The target was an acylphosphatase from Actinomycetota.

Target sequence: MLALHLTVSGRVQGVGFRWWAQNTARALGLAGRVRNLPDGRVEIIAQGEPDAVRRLLRFAIEAPTTTSRPGWVDDYDLSWPEPEPGKIGFYAG

Starting binder sequence: MRLDFESEEEFREVFREYARENGVPEEIAEAFIGGVLSTEDPEEVLDDFDENQRRIFRPFVDRMLEFRRRQ

Computed backbone of the complex, before any changes:
């Protein structure tokens, strides 16, 4: 199990980015959440199968998008926290 | 107006056509569809779109709320 803490900046709020992230993470079988930060960035916390986590990361930061990702990502911050046992589901919030 | 649907599969098809007719980019339409189908509160989905898109999407949010009430 791998866990990811990703924060993206760019044109990422007001364009449906959170819902794209939720849809994508759920399709990959990941648990976690996505939320709009007060400073205009979007925060993604995800965990699950390592290959699925790596796919979510790639999809979230790649340019150009291969997943019809709305908006535009200019930059990101990434860290690899410890996974939380028993976490299920992926939610926008 | 093409807002009639009897299932989630039909909602996807009807909304995609409506979005295309209204010039909504495909990625924004798909984000909206996914959000609406995954939450109990589709009003929350509207908050993540700009004002113009919210006006375009509002009839479908209202229709989805009505559809769910009848289930």
């Amino acid at each position: 199990m791998l866990a990811l803490h990703l924060t993206v900046s760019g044109r990422v709020q007001g364009v449906g980015f959170r819902w794209w992230a939720q849809n994508t993470a759920r399709a990959l079988g990941l648990a976690g959440r996505v939320r709009n930060l007060p400073d205009g960035r979007v925060e993604i916390i995800a965990q699950g199968e390592p290959d699925a986590v790596r796919r979510l990361l790639r999809f979230a930061i790649e340019a150009p998008t291969t997943t019809s990702r709305p908006g535009w990502v200019d930059d990101y911050d990434l860290s690899w926290p410890e996974p939380e046992p028993g976490k299920i589901g992926f939610y926008a919030g | 107006m093409r807002l009639d649907f009897e299932s989630e599969e039909e909602f996807r098809e009807v909304f995609r056509e409506y979005a295309r007719e209204n010039g909504v980019p495909e990625e924004i339409a798909e984000a909206f569809i996914g959000g609406v189908l995954s939450t109990e509160d589709p009003e929350e989905v509207l908050d993540d779109f700009d004002e113009n898109q919210r006006r375009i999407f509002r009839p479908f949010v209202d229709r989805m709320l009505e559809f769910r009430r009848r289930q």

All structures and binding effects described here were computed, not measured.

## Mutant 1: Glu44Trp

Glu44Trp altered helix 3 of the starting binder, the first incumbent, which had no reliable pose and thus no assignable contacts. Were the binder to take on this substitution, the predicted result would be a loss of binding. The mutant also lacked a pose, leaving the decline unexplained, and was discarded.

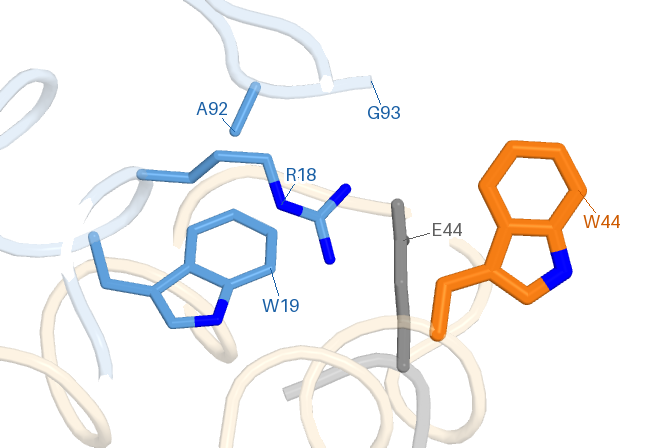
Glu44Trp near target Arg18 and Trp19, with the old side chain in gray, the new one in orange and target residues in blue. Throughout, dashed lines are the polar contacts of just the one model drawn; only those that persist from model to model count as bonds in the text.

## Mutant 2: Ile28Leu and Ser38His

Both substitutions lay in helix 2, where neither original residue had a known contact. Following Ile28Leu and Ser38His, the binder was predicted to bind less tightly. Its placement remained uncertain, so neither change could be singled out, and both were dropped.

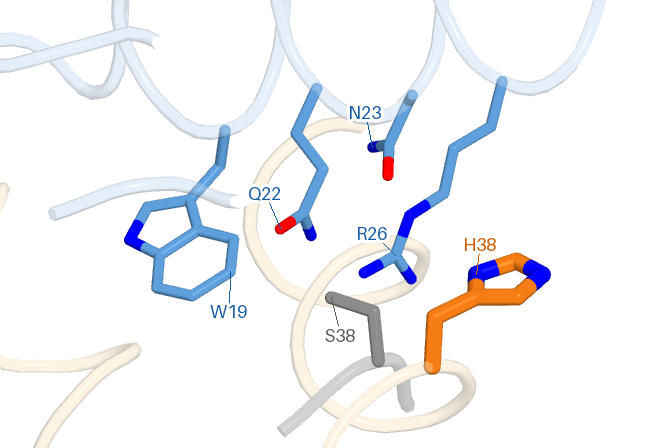
Ser38His with target Trp19, Gln22, Asn23 and Arg26.

## Mutant 3: Gly34Lys and Pro42Val

Gly34Lys in helix 2 and Pro42Val in helix 3 were examined together, again without known contacts. The predicted call was enhanced binding, and the mutant became the incumbent. A defined pose emerged, with Lys34 against target Asn23 and Val42 making no consistent contact. The lysine added contact surface, and replacing glycine and proline may have steadied the helices, but the contributions were not separated.

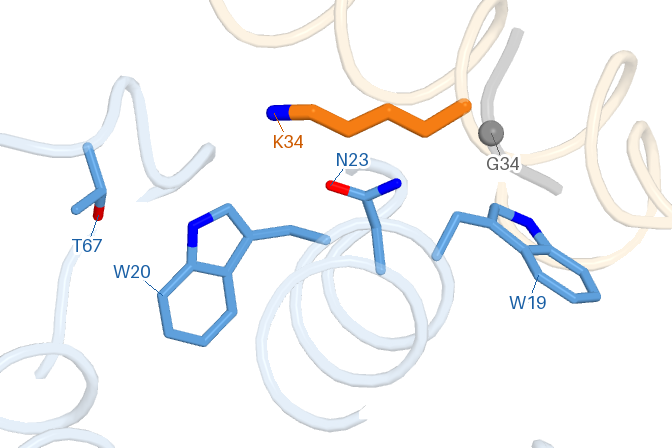
Gly34Lys with target Trp19, Trp20, Asn23 and Thr67.

## Mutant 4: Glu27Gly

Glu27Gly removed a helix 2 side chain that had rested against target Ser68, Arg69 and Pro70. Predicted affinity showed a large improvement over the incumbent, and the substitution was kept. Gly27 only grazed target Ser68 and Pro70, while binder Ala31 gained contact with Pro70. The glutamate had probably held the helix away from this target loop, and its removal allowed a closer fit.

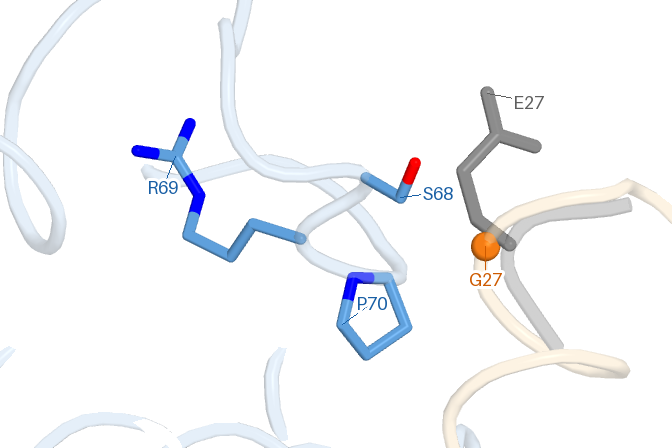
Glu27Gly with target Ser68, Arg69 and Pro70.

## Mutant 5: Leu3Thr

Leu3Thr changed a loop residue near the binder's N terminus that had no persistent target contact. With this substitution, the modelled result was an improvement in binding, and Thr3 was carried forward. The threonine did not engage the target either, so contacts did not explain the gain.

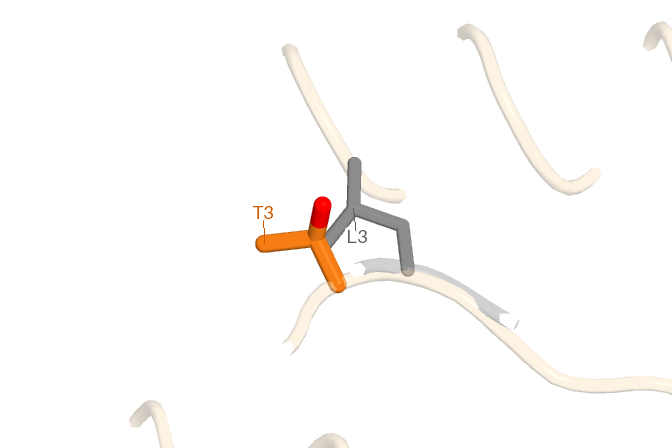
Leu3Thr, with no target residue close enough to be drawn.

## Mutant 6: Glu26Asp

Glu26Asp shortened a helix 2 side chain that had brushed target Ser68. Following the change, the binder was expected to bind far less tightly, and Glu26 was retained. Asp26 no longer touched the target consistently. So marginal a contact hardly accounted for the decline, and aspartate's lower helix propensity may have contributed.

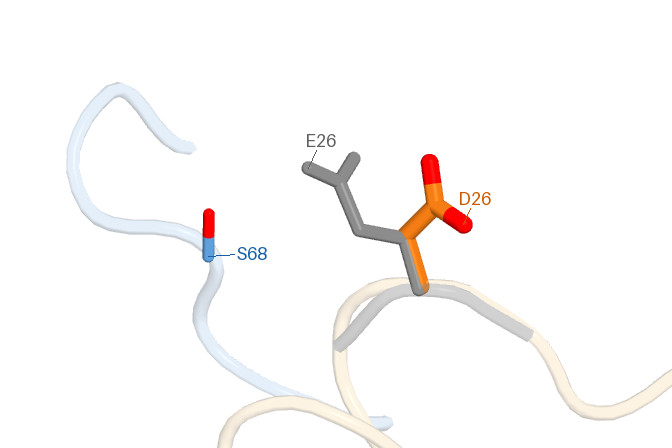
Glu26Asp with target Ser68.

## Mutant 7: Glu30Asp and Asp48Glu

This mutant combined Glu30Asp in helix 2 with Asp48Glu in helix 3. Glu30 had lain against target Ser68. Asp48 had formed backbone-to-backbone hydrogen bonds with target Val15 and Gly16, further hydrogen bonds to the Phe17 and Arg18 backbone and to Asn36, and a salt bridge with Arg18. It had also nestled against target Gly16, Arg18 and Trp19.

The predicted call was greatly reduced binding, and the pair was rejected. No reliable pose remained. Both changes preserved charge, which pointed to side-chain geometry, although either could have been responsible.

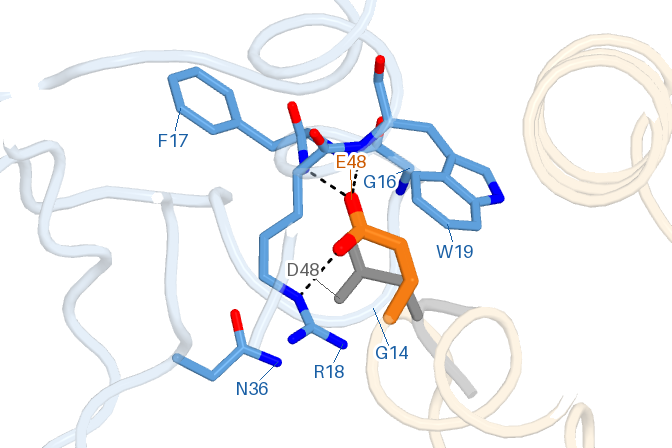
Asp48Glu with target Gly16, Phe17, Arg18, Trp19 and Asn36.

## Mutant 8: Gly27Trp and Asp48Glu

Gly27Trp, at a position that had skimmed target Ser68 and Pro70, was paired with Asp48Glu, within the hydrogen-bond network around target Arg18. Predicted affinity declined steeply from the incumbent, which stayed in place. The binder lost its defined pose. Tryptophan may have crowded the target loop, as glutamate apparently had at position 27, but its effect was confounded with the change at position 48.

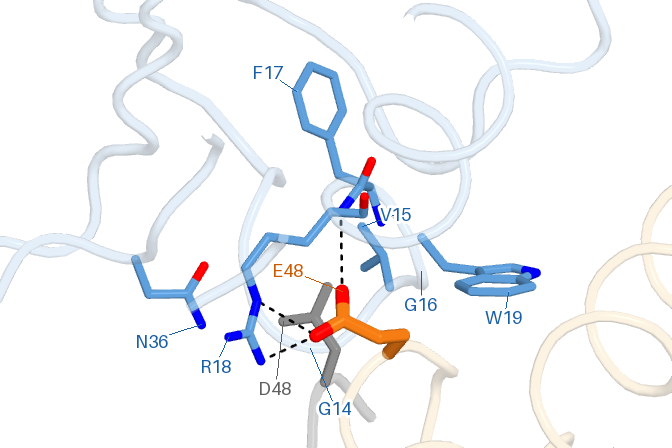
Asp48Glu with target Gly14 through Trp19 and Asn36.

## Mutant 9: Ala31Leu

Ala31Leu enlarged a helix 2 residue that had fitted against target Gly16 and Pro70. Were the binder to adopt it, the computed result would be a large loss of binding, so Ala31 was kept. The mutant could not be placed with confidence. The space beside the target's Gly16 backbone probably accommodated a methyl group but not a branched leucine.

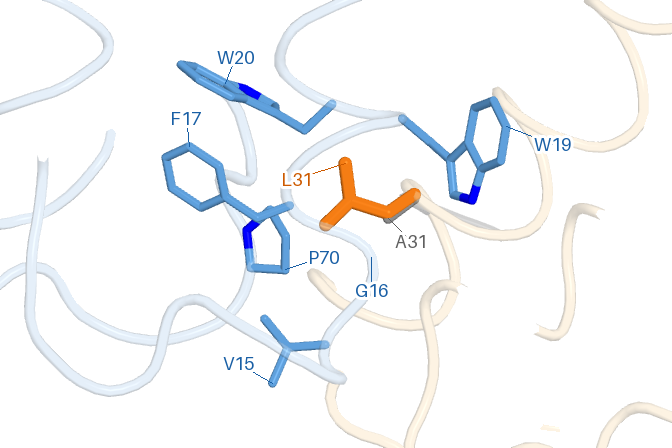
Ala31Leu laid onto the earlier design's pose, with target Val15, Gly16, Trp20 and Pro70.

## Mutant 10: Glu30Ser and Ala31Met

Glu30Ser and Ala31Met altered neighboring helix 2 residues, the first in contact with target Ser68 and the second with Gly16 and Pro70. Following both substitutions, the binder was predicted to bind much less tightly, and neither was kept. No dependable pose was found. Methionine, though more flexible than leucine, may likewise have been too large for the site, but a cost from shortening Glu30 could not be excluded.

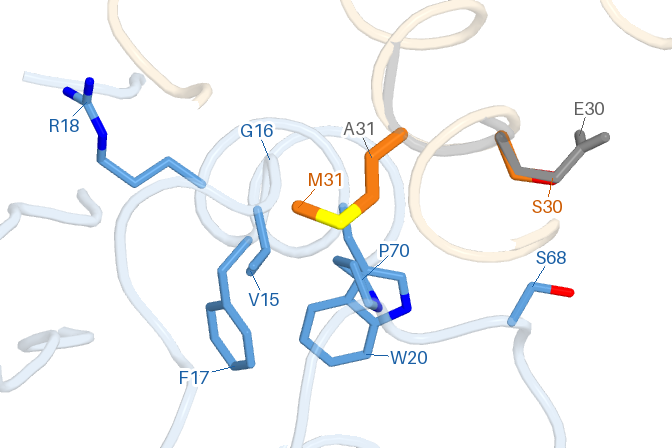
Ala31Met and Glu30Ser laid onto the earlier design's pose, with target Gly16, Trp20, Ser68 and Pro70.

## Mutant 11: Asp48Glu

Asp48Glu was next examined alone, lengthening the residue that had bonded to the target's Val15 to Arg18 segment and to Asn36. The predicted call was sharply reduced binding, and Asp48 stayed. The pose was lost, so this substitution was sufficient to account for the declines of mutants 7 and 8, leaving the effects of Glu30Asp and Gly27Trp unresolved.

In acylphosphatases, this segment and its arginine cradle the substrate's phosphate. The aspartate probably occupied that anion site while its own backbone bonded alongside, and an extra methylene would have prevented both sets of bonds from forming together.

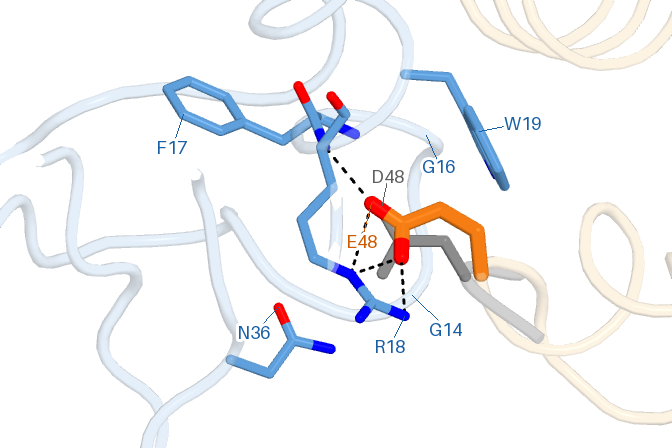
Asp48Glu with target Gly14, Gly16, Phe17, Arg18, Trp19 and Asn36.

## Mutant 12: Ile28Asn and Gln53Leu

Ile28Asn replaced a helix 2 residue that had leaned on target Val15, and Gln53Leu a helix 4 residue with no lasting contact. Predicted affinity improved over the incumbent, and both substitutions were carried forward. Asn28 hydrogen-bonded to the backbone of target Val15, while Leu53 lightly touched target Gly14 and Val15. The amide may have satisfied an exposed backbone group, with the leucine adding nonpolar cover, but neither change was tested alone.

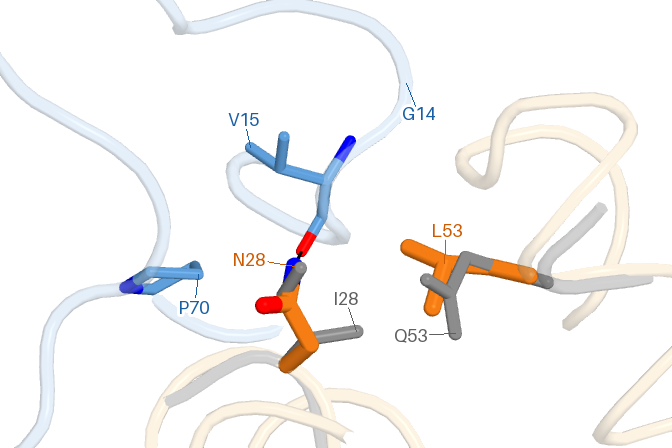
Ile28Asn and Gln53Leu with target Gly14, Val15 and Pro70.

## Mutant 13: Arg54Gln

Arg54Gln removed a positive charge from helix 4, at a position without regular target contact. With this substitution, the predicted result was essentially no change in binding, and the incumbent stood. Gln54 also stayed clear of the target, which probably explained why the charge mattered little.

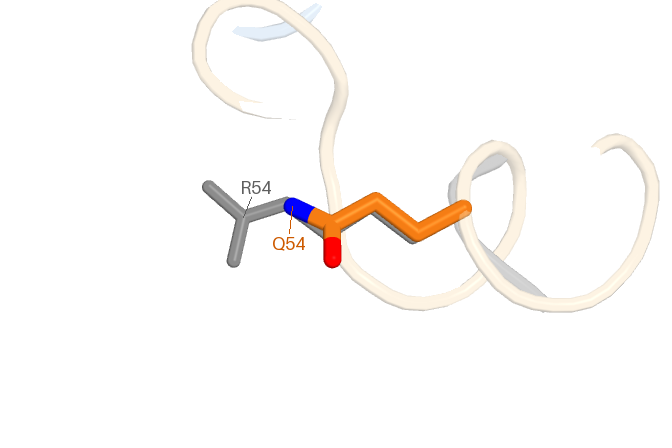
Arg54Gln, with no target residue near enough to be drawn.

## Mutant 14: Val45Ile

Val45Ile added a methylene to a helix 3 residue whose backbone had hydrogen-bonded to target Trp19. Following the substitution, the binder was expected to bind far less tightly, and Val45 was retained. The pose became uncertain. Because isoleucine offered the same backbone groups, its bulk may have displaced the helix or disturbed the binder's own packing.

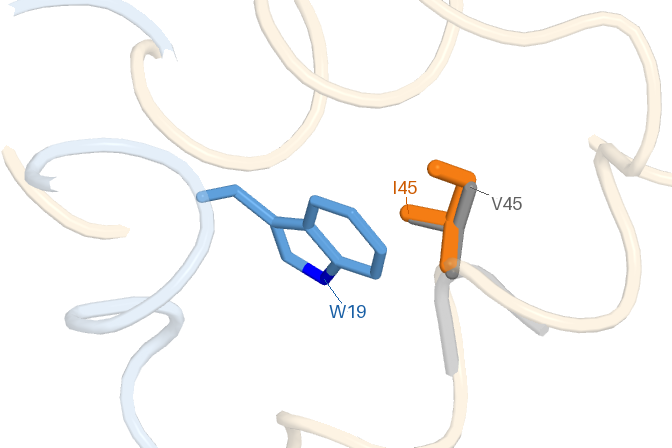
Val45Ile with target Trp19.

## Mutant 15: Asn52Glu

Asn52Glu introduced a negative charge in helix 4, where the asparagine had made no sustained target contact. The predicted call was little or no effect on binding, and the change was not adopted. Glu52 found no partner on the target, consistent with a position outside the interface.

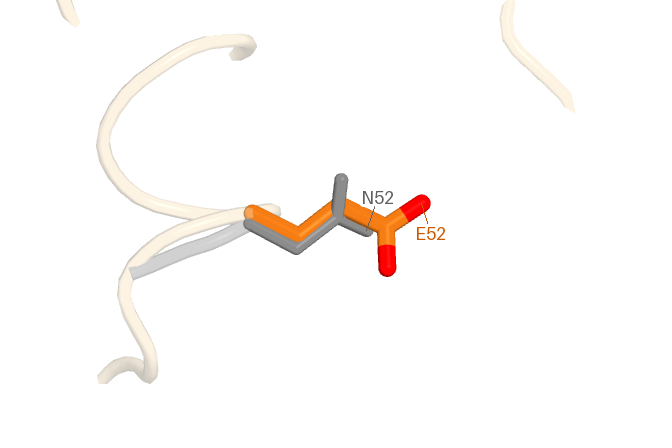
Asn52Glu, with no target residue close enough to be shown.

## Mutant 16: Lys34Ser and Phe49Asn

Lys34Ser shortened the helix 2 residue that had met target Asn23. Phe49Asn replaced a loop residue that had packed against target Val15, Gly16 and Trp19. Predicted affinity fell far below that of the incumbent, and the pair was discarded. No convincing pose survived. Both smaller, polar residues probably gave up packing surface, but the loss could not be apportioned.

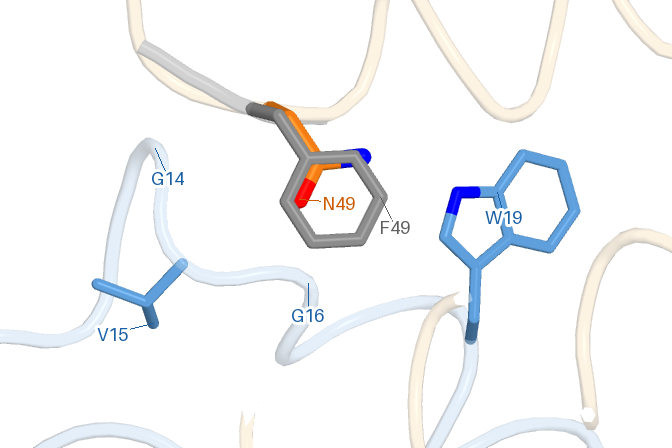
Phe49Asn laid onto the earlier design's pose, with target Gly14, Val15, Gly16 and Trp19.

## Mutant 17: Glu40Pro

Glu40Pro altered the loop between helices 2 and 3, where the glutamate had no stable target contact. Were the binder to take it on, the modelled result would be about the same binding, so the incumbent remained. Pro40 did not engage the target either, and the loop apparently tolerated its restricted backbone.

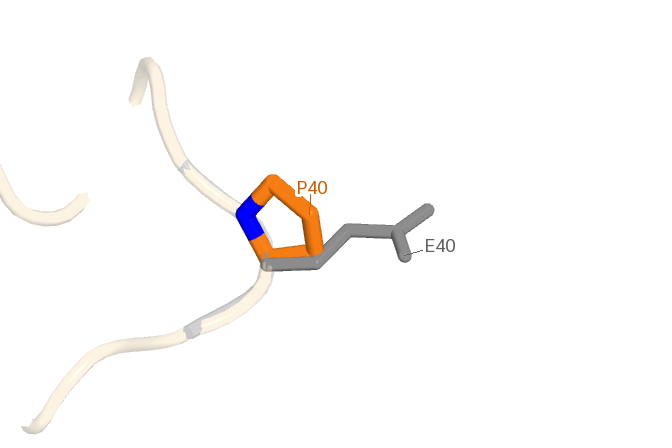
Glu40Pro, with no target residue within drawing range.

## Mutant 18: Asn28Ile and Phe49Arg

Asn28Ile reverted the residue that had hydrogen-bonded to the backbone of target Val15, and Phe49Arg replaced the ring lying against target Val15, Gly16 and Trp19. Following these substitutions, the binder was predicted to bind much less tightly, and both were rejected. It could no longer be reliably positioned. Since Ile28 had supported a pose in earlier incumbents, a charged arginine on this nonpolar patch was the likelier cause, although it was not isolated.

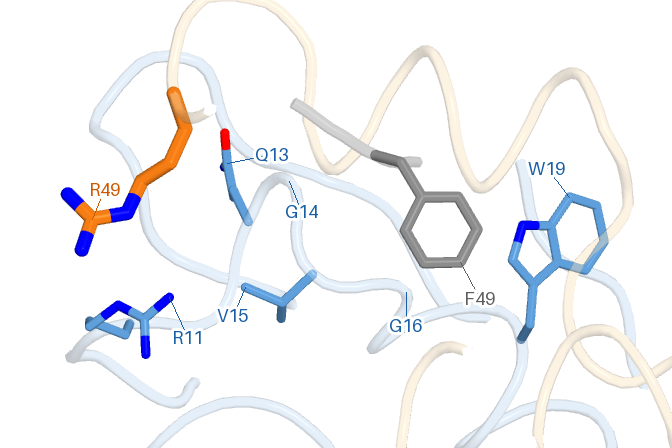
Phe49Arg laid onto the earlier design's pose, with target Arg11, Gln13, Val15, Gly16 and Trp19.

## Mutant 19: Ser38Tyr

Ser38Tyr enlarged a helix 2 residue that had hydrogen-bonded to target Gln22. The predicted call was reduced binding, and Ser38 was kept. Tyr38 lost that bond and made only glancing contact with target Gln22, Asn23 and Arg26. A short hydroxyl side chain probably suited this polar helix face better than a ring, consistent with the decline of the earlier pair containing Ser38His.

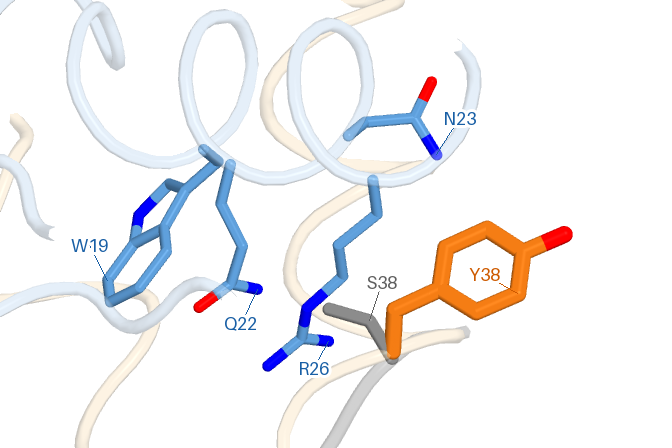
Ser38Tyr with target Trp19, Gln22, Asn23 and Arg26.

## The best design and the target's preferences

Mutant 12 was the best design overall, carrying Leu3Thr, Glu27Gly, Ile28Asn, Gly34Lys, Pro42Val and Gln53Leu. It had a confidently modelled interface and far better predicted binding than the starting binder.

Final binder sequence: MRTDFESEEEFREVFREYARENGVPEGNAEAFIKGVLSTEDVEEVLDDFDENLRRIFRPFVDRMLEFRRRQ

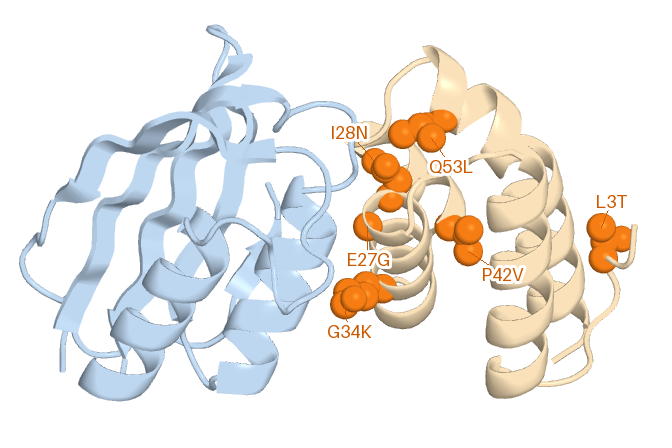
The final complex, with the target in pale blue, the binder in pale orange and side chains that differ from the start as orange spheres.

The predictions favored an interface centered on target Gly14 through Trp19. Binder position 48 called for aspartate, whose short acidic side chain could reach the target's backbone, Arg18 and Asn36. Around it, Phe49 covered target Val15, Gly16 and Trp19, while the backbones of binder Val45 and Asp50 bonded to target Trp19 and Gly14, respectively.

Along helix 2, the predictions favored glycine at 27 and alanine at 31 for a close approach, and a small hydrogen-bonding serine at 38 opposite target Gln22. Paired substitutions gave less direct support for asparagine at 28 beside the target's Val15 backbone, lysine at 34 against target Asn23, and glutamate at 30 against target Ser68. Binder positions 40, 52 and 54 tolerated the changes tried.

The predictions disfavored shortening Glu26 and, on evidence from pairs only, placing polar or charged residues at 49. Most consistently, they argued against added bulk at binder positions 31, 45 and 48, where at the latter two even one extra methylene carried a large predicted cost.